The target is a tail fiber assembly protein from Enterobacteriaceae.

Target sequence: MFKDGAVIKRIYTADEQQQQAESQKAALLSEAESVIQPLERAVRLNMATDEERSRLEAWERYSVLVSRVDPGKS

Starting nanobody, numbered sequentially along the chain: ELQLVESGGGLVQAGGSLTVSCAASGRVFDIFSMAWSRQAPGKERELVAGIKDDGSTFYADTVKGRFTISRDNAKNTLYLQMNSLKPEDTAMYYCAARPYGLSPKLSLYDFWGQGTQVTVSG

Modelled complex:
């Protein structure tokens, strides 16, 4: 038997909660990236409209803020 | 994806008050800038009020002094308190969100609810 002390169930429950929170954060960042990448390309190629530039800035700021969320506490 | 669901609409007499609510899903609600818009029959949708992540607000001139936008980040809920209601306030009221900052352009709000009907009689 591995580490079969009484603490395993409590650690496992905390691990499940942490994993779910990390997965949710990763999904939010991936969603943001999917919006950011085409807009960033348009800006790099000097093809972006003013509206596209404004949209890009908003999503970039969001992505930064989400990246700073502690998944264990949110 | 942020999901937005409005509630609290209904029939109210002119001069009365009503509060509509918007429940948001997601743990990052407090990052979003939120707004209420409305669309009366036969008219274009218009922004009514907005509130940023830092709590600063704006109001359309047509509702200033009568409507109050607020947010409760612990409950992931946006509110619009409507006082001194007029028949002209009759509309479908929509909750909207954008990831950062407020904009006068409706096209820059990425997330929308389905709306709640407010009808002002009298």
């Amino acid at each position: 038997m591995f580490k079969d002390g009484a603490v395993i169930k409590r650690i496992y429950t905390a691990d499940e909660q942490q994993q779910q929170a990390e997965s949710q954060k990763a999904a939010l960042l991936s969603e943001a990236e999917s919006v950011i990448q085409p807009l960033e390309r348009a800006v790099r190629l000097n093809m972006a409209t003013d509206e596209e530039r404004s949209r890009l800035e908003a999503w970039e700021r969001y992505s930064v803020l989400v990246s700073r969320v502690d998944p264990g506490k949110s | 994806e942020l999901q937005l669901v409005e509630s609290g609409g209904g029939l109210v007499q002119a001069g009365g008050s009503l509060t509509v609510s918007c429940a948001a899903s997601g743990r990052v609600f407090d990052i979003f800038s939120m707004a209420w818009s409305r669309q009366a029959p036969g008219k274009e949708r218009e922004l009514v009020a907005g509130i940023k992540d830092d709590g600063s607000t704006f109001y359309a001139d047509t509702v200033k002094g009568r409507f109050t936008i607020s947010r409760d980040n612990a409950k992931n809920t946006l509110y619009l308190q409507m006082n001194s209601l007029k028949p002209e306030d009759t509309a479908m009221y929509y909750c909207a969100a954008r990831p950062y900052g407020l904009s006068p352009k409706l096209s820059l709000y990425d997330f929308w609810g389905q709306g709640t009907q407010v009808t002002v009689s009298g």

All structures and binding outcomes here are computed predictions, not measurements.

## Step 1: Binder Asp110

What does Asp110 to Thr do to binding?

Prediction: Decline. In the binder's CDR3 loop, Asp110 forms a salt bridge with target Arg55, and both hydrogen-bonds to and rests against target Trp59. The variant cannot be placed reliably, plausibly because threonine lacks the charge for that bridge. The starting sequence remains the working design.

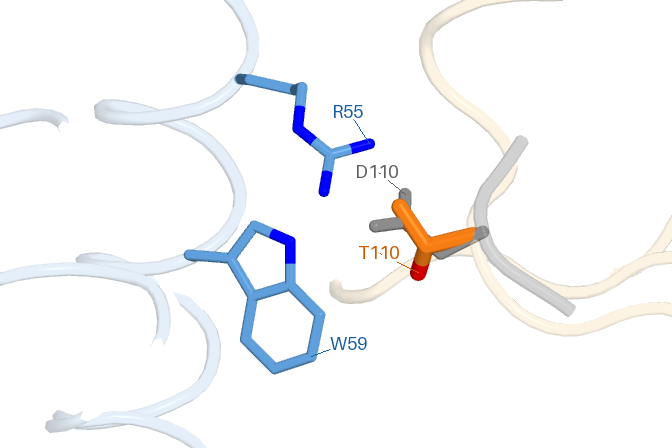
Asp110 to Thr, with the old side chain gray, the new one orange, and target Arg55 and Trp59 blue. The close-ups each come from a single predicted structure, whose polar contacts are dashed; the description keeps to bonds found in a majority of the models.

## Step 2: Binder Tyr100, Ser107 and Leu108

With Tyr100 to Phe, Ser107 to Gly and Leu108 to His, would the binder hold on more firmly?

Prediction: No, less firmly. In CDR3, Tyr100 lies against target Ala58, Arg61 and Leu65, Ser107 hydrogen-bonds to target Glu51, and Leu108 meets target Glu51 and Arg55. The variant's position is uncertain, and no single replacement can be blamed.

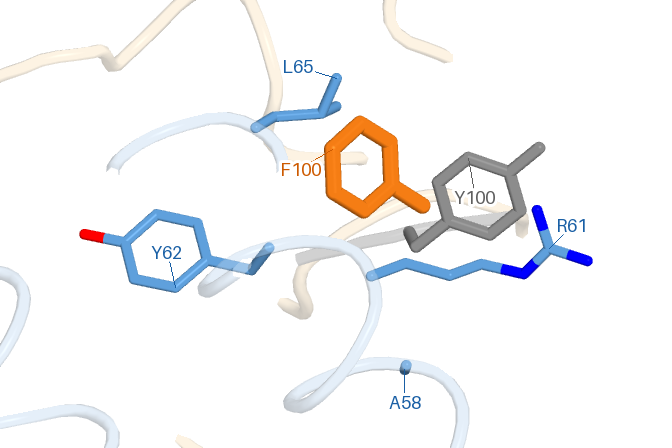
Tyr100 to Phe, with target Ala58, Arg61, Tyr62 and Leu65.

## Step 3: Binder Phe32, Arg98 and Ser107

Would Phe32 to Leu, Arg98 to Gly and Ser107 to Thr help or hurt?

Prediction: Hurt. Phe32 in CDR1 leans on target Tyr62, while Arg98 and Ser107 in CDR3 hydrogen-bond to target Ser54 and Glu51, respectively. Disturbing any of these could matter, but no dependable pose emerges.

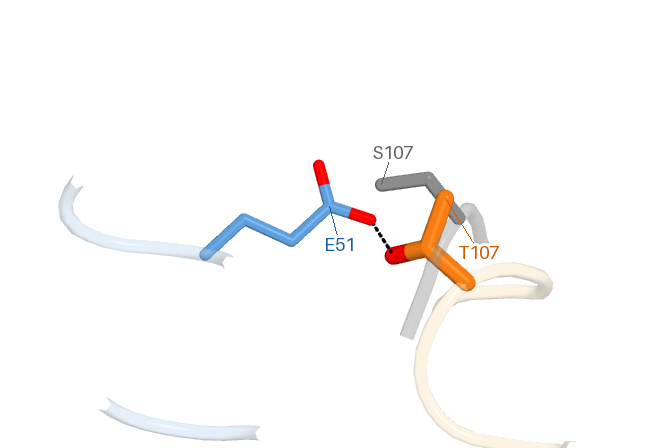
Ser107 to Thr, with target Glu51.

## Step 4: Binder Asp53

What verdict describes the effect of Asp53 to Arg?

Prediction: Improvement. This CDR2 aspartate makes no lasting target contact, whereas arginine reaches target Leu65, probably thanks to its longer side chain. Arg53 joins the working design.

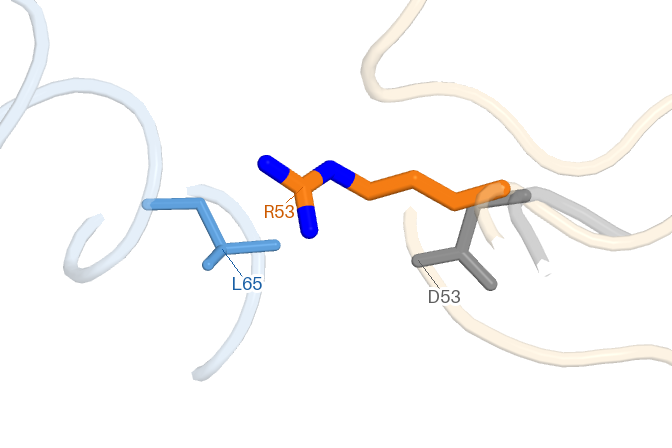
Asp53 to Arg, with target Leu65.

## Step 5: Binder Asp110

Would Asp110 to Lys give a firmer hold?

Prediction: No, a far weaker one. Lysine puts a positive charge where aspartate pairs with the target's positive Arg55. Repulsion is a likely cause, though there is no trustworthy pose to confirm it.

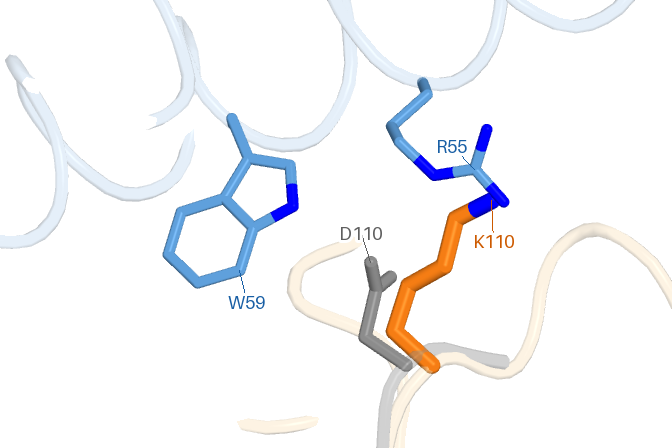
Asp110 to Lys, overlaid on the earlier pose, with target Arg55 and Trp59.

## Step 6: Binder Val28

Does Val28 to Leu help or hurt the interaction?

Prediction: Neither, really. This CDR1 valine touches target Leu28, and leucine also reaches target Val66 and Val69. The extra hydrophobic contact brings no clear benefit, so the working design keeps valine.

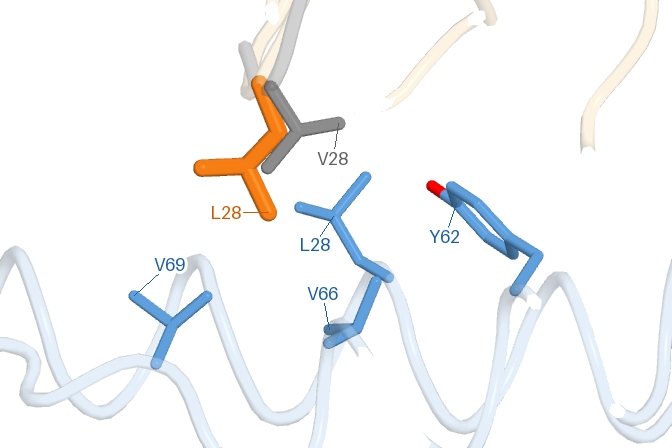
Val28 to Leu, with target Leu28, Tyr62, Val66 and Val69.

## Step 7: Binder Arg27

What follows from Arg27 to Ser?

Prediction: Improvement. Arg27 in CDR1 hydrogen-bonds to target Gln24 and Ser74, while serine only grazes target Leu28, so the contacts do not explain the gain. Ser27 is carried forward.

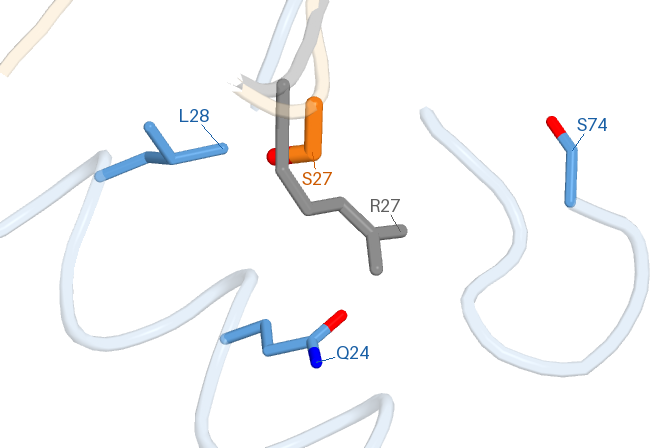
Arg27 to Ser, with target Gln24, Leu28 and Ser74.

## Step 8: Binder Ser27, Arg53 and Asp110

Would the binder hold more firmly with Ser27 to Thr, Arg53 to Lys and Asp110 to Asn?

Prediction: No, far less firmly. Beforehand, Ser27 brushes target Leu28, Arg53 meets target Leu65, and Asp110 pairs with target Arg55. The variant has no reliable placement. Losing the negative charge is a suspect, given steps 1 and 5, but is not isolated here.

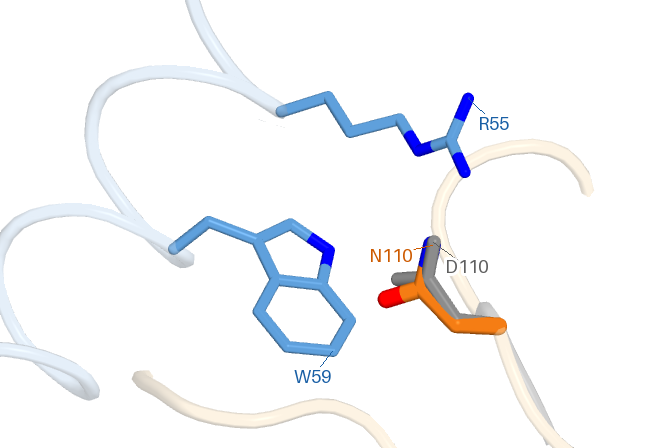
Asp110 to Asn, overlaid on the earlier pose, with target Arg55 and Trp59.

## Step 9: Binder Phe111

Would Phe111 to Tyr help or hurt?

Prediction: Hurt. Either ring at this CDR3 position rests on target Trp59. Tyrosine adds a hydrogen bond to target Glu31, and binder Tyr100 gains one to target Arg61, leaving the decline unexplained by contacts.

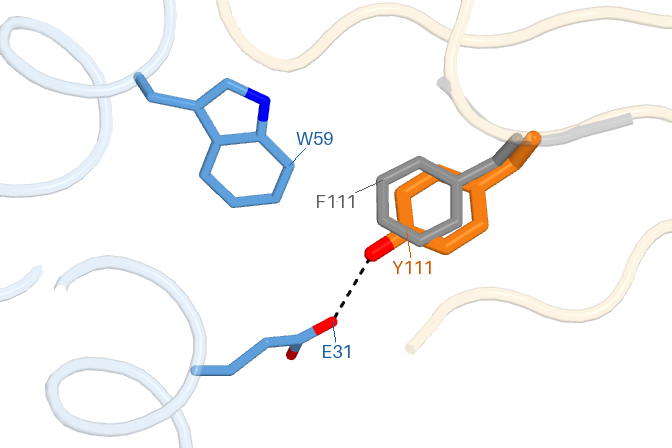
Phe111 to Tyr, with target Glu31 and Trp59.

## Step 10: Binder Val28, Ile31 and Lys52

In brief, what do Val28 to Leu, Ile31 to Leu and Lys52 to Gly do to binding?

Prediction: A large improvement. In CDR1, position 28 keeps target Leu28 but loses Tyr62, and position 31 keeps target Tyr62 and Leu65 but loses Val66. Position 52 in CDR2 has no stable target contact before or after. Elsewhere, binder Ser27 gains a hydrogen bond to target Tyr62, and binder Arg53 leaves target Leu65.

The loops may settle into a better fit, though no one replacement can take the credit. All three enter the working design.

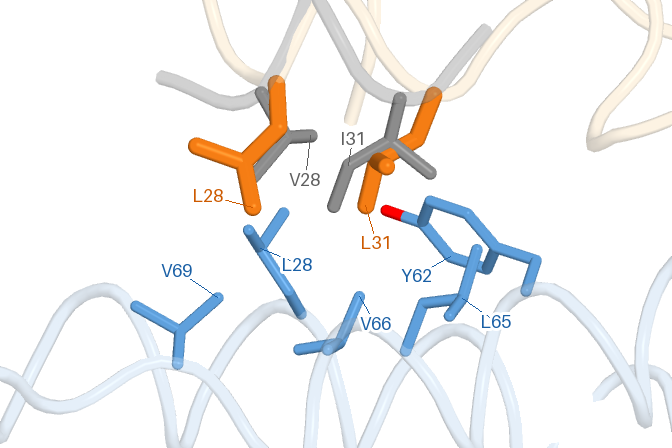
Ile31 to Leu and Val28 to Leu, with target Leu28, Tyr62, Leu65 and Val66.

## Step 11: Binder Lys105

Would Lys105 to Arg tighten the hold?

Prediction: No, it stays about as firm. This CDR3 lysine skims target Glu51, and arginine forms a salt bridge with it. The cost of drawing charges out of water may cancel the gain. Lys105 stays.

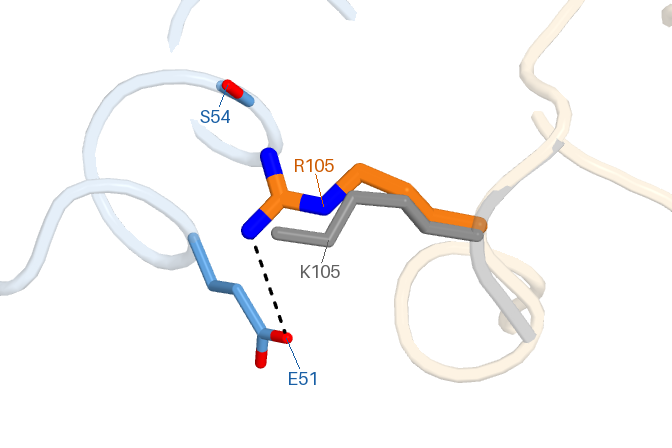
Lys105 to Arg, with target Glu51 and Ser54.

## Step 12: Binder Tyr100

Does Tyr100 to Phe, on its own, help or hurt?

Prediction: Hurt. Phenylalanine keeps contact with target Arg61 and Leu65 but loses Ala58, suggesting that the hydroxyl helps seat the ring along the helix.

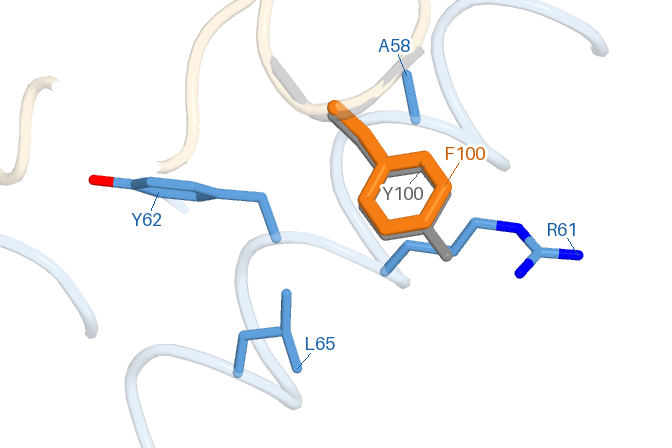
Tyr100 to Phe, with target Ala58, Arg61, Tyr62 and Leu65.

## Step 13: Binder Phe111

Which word sums up Phe111 to Leu?

Prediction: Decline. The binder shifts pose, and leucine only brushes target Leu65 instead of resting on target Trp59. That tryptophan's flat surface probably favors an aromatic partner.

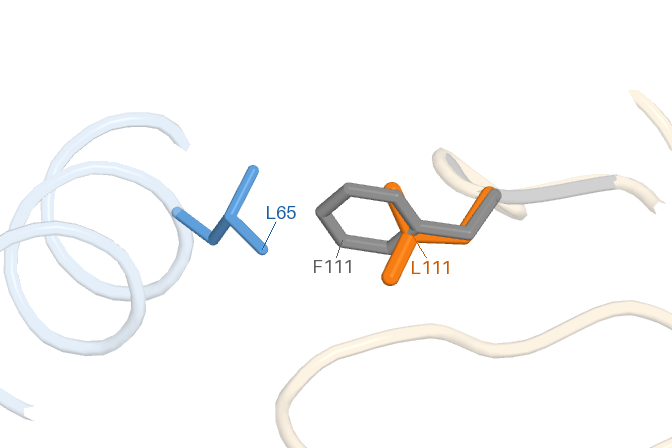
Phe111 to Leu, with target Leu65 and the old binder overlaid on the new pose.

## Step 14: Binder Leu28

With Leu28 to Phe, would the binder grip more firmly?

Prediction: No, much less firmly. The binder's leucine sits against target Leu28, whereas phenylalanine meets target Ala58 and Arg61 in a different pose. The ring may be too bulky for a spot that accepts valine or leucine.

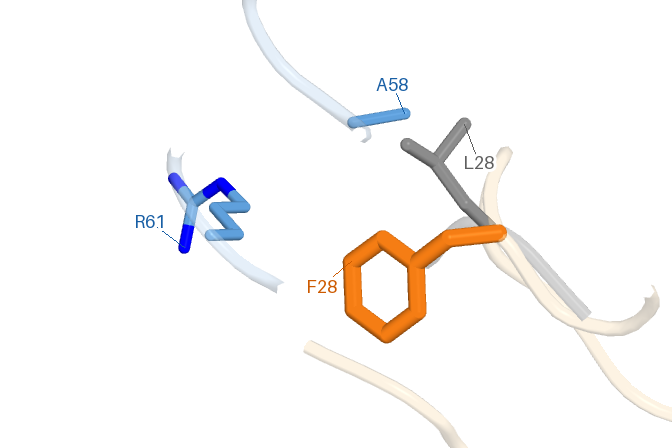
Leu28 to Phe, with target Ala58 and Arg61 and the old binder overlaid on the new pose.

## Step 15: Binder Leu31, Pro99 and Leu108

Would Leu31 to Asp, Pro99 to Glu and Leu108 to Ile help or hurt?

Prediction: Hurt, badly. Leu31 covers target Tyr62 and Leu65, Pro99 in CDR3 covers target Ala58, Trp59 and Tyr62, and Leu108 meets target Glu51 and Ser54. Two new charges probably suit this largely hydrophobic face poorly, but the pose is uncertain and the three effects cannot be separated.

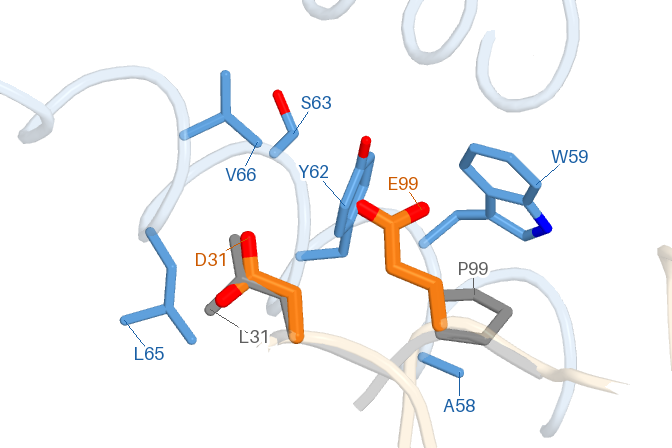
Pro99 to Glu and Leu31 to Asp, overlaid on the earlier pose, with target Ala58, Trp59, Tyr62 and Leu65.

## Step 16: Binder Phe32

What is the consequence of Phe32 to Met?

Prediction: Decline. Both side chains touch target Tyr62, but flexible methionine may match its ring less well than rigid, flat phenylalanine does.

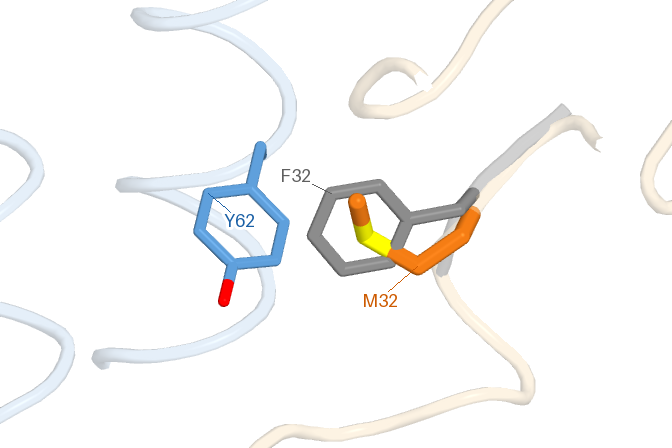
Phe32 to Met, with target Tyr62.

## Step 17: Binder Phe32

Would Phe32 to Trp make the binder hold more firmly?

Prediction: No, about as firmly as before. Tryptophan preserves the aromatic contact with target Tyr62 and adds target Trp59, while binder Ser107 loses its backbone hydrogen bond to target Arg55. These changes may offset each other, and Phe32 stays.

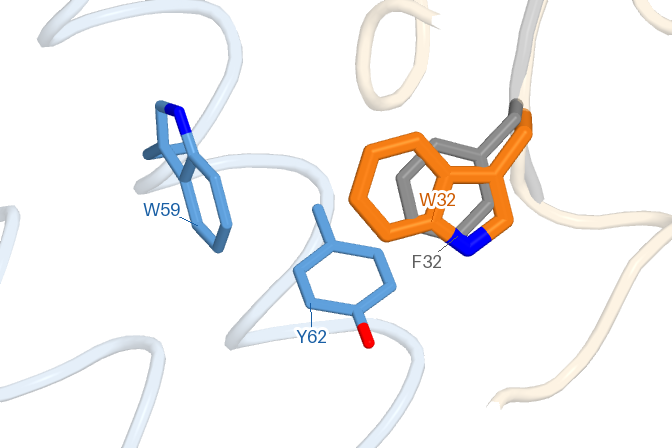
Phe32 to Trp, with target Trp59 and Tyr62.

## Step 18: Binder Ser107

Does Ser107 to Tyr help or hurt?

Prediction: Hurt. Serine hydrogen-bonds to target Glu51 and has a backbone bond to target Arg55. Tyrosine, perhaps too large for that spot, merely grazes target Lys73 in an altered pose.

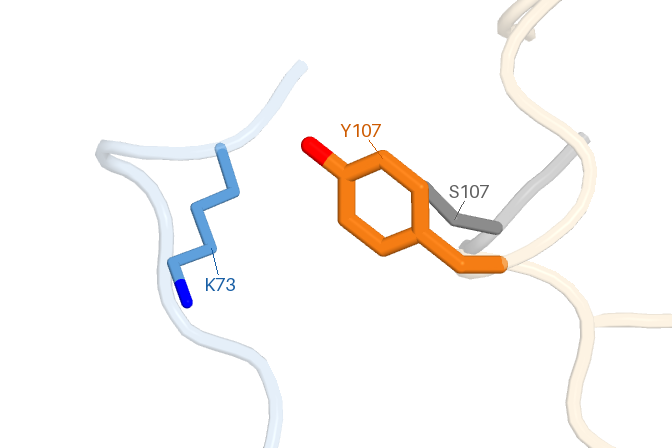
Ser107 to Tyr, with target Lys73 and the old binder overlaid on the new pose.

## Step 19: Binder Leu108

What verdict captures the effect of Leu108 to Ser?

Prediction: Decline. Leucine nestles against target Glu51 and Ser54, while serine scarcely reaches Glu51. Binder Ser107 also loses its backbone bond to target Arg55. A new hydrogen bond from binder Tyr100 to target Arg61 apparently cannot make up for these losses.

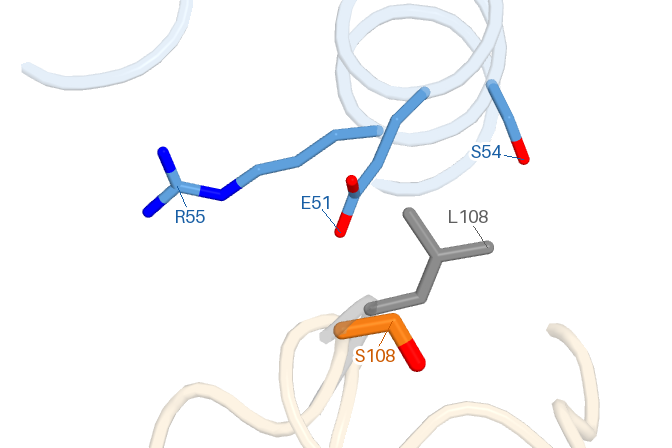
Leu108 to Ser, with target Glu51, Ser54 and Arg55.

## What this target wants

The best design is the working design from step 10, predicted to bind far better than the start. It carries Arg27 to Ser, Val28 to Leu, Ile31 to Leu, Lys52 to Gly and Asp53 to Arg.

Final sequence: ELQLVESGGGLVQAGGSLTVSCAASGSLFDLFSMAWSRQAPGKERELVAGIGRDGSTFYADTVKGRFTISRDNAKNTLYLQMNSLKPEDTAMYYCAARPYGLSPKLSLYDFWGQGTQVTVSG

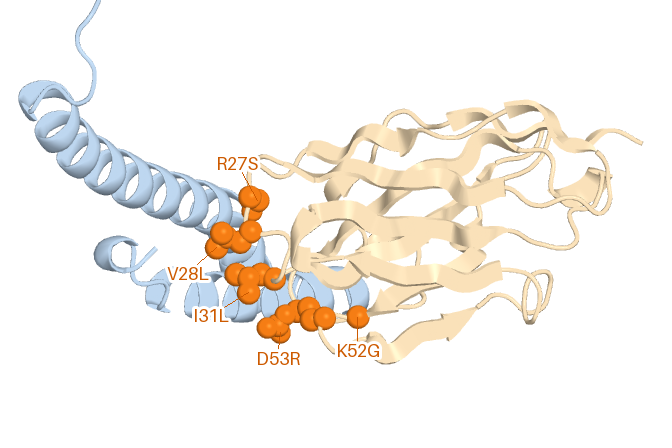
The final complex, with the target pale blue, the binder pale orange, and side chains that differ from the start as orange spheres.

The predictions favor a binder that covers the target's helical face around Trp59, Tyr62 and Leu65 with hydrophobic side chains. In CDR1, that means a modest aliphatic residue at 28, leucine at 31 and an aromatic ring at 32, with serine preferred to arginine at 27. In CDR3, Pro99, Tyr100 and Phe111 extend the cover, and even adding or removing a hydroxyl on those rings is disfavored.

Around the target's charged Glu51 and Arg55, the predictions favor the binder's small, polar Ser107, the bulk of Leu108 and, especially, the negative charge of Asp110. They argue against neutralizing or reversing that charge, placing large rings at 28 or 107 and, less certainly, putting acids against the hydrophobic face. Extra contacts alone are a poor guide, since several variants gain them with no improvement in predicted binding.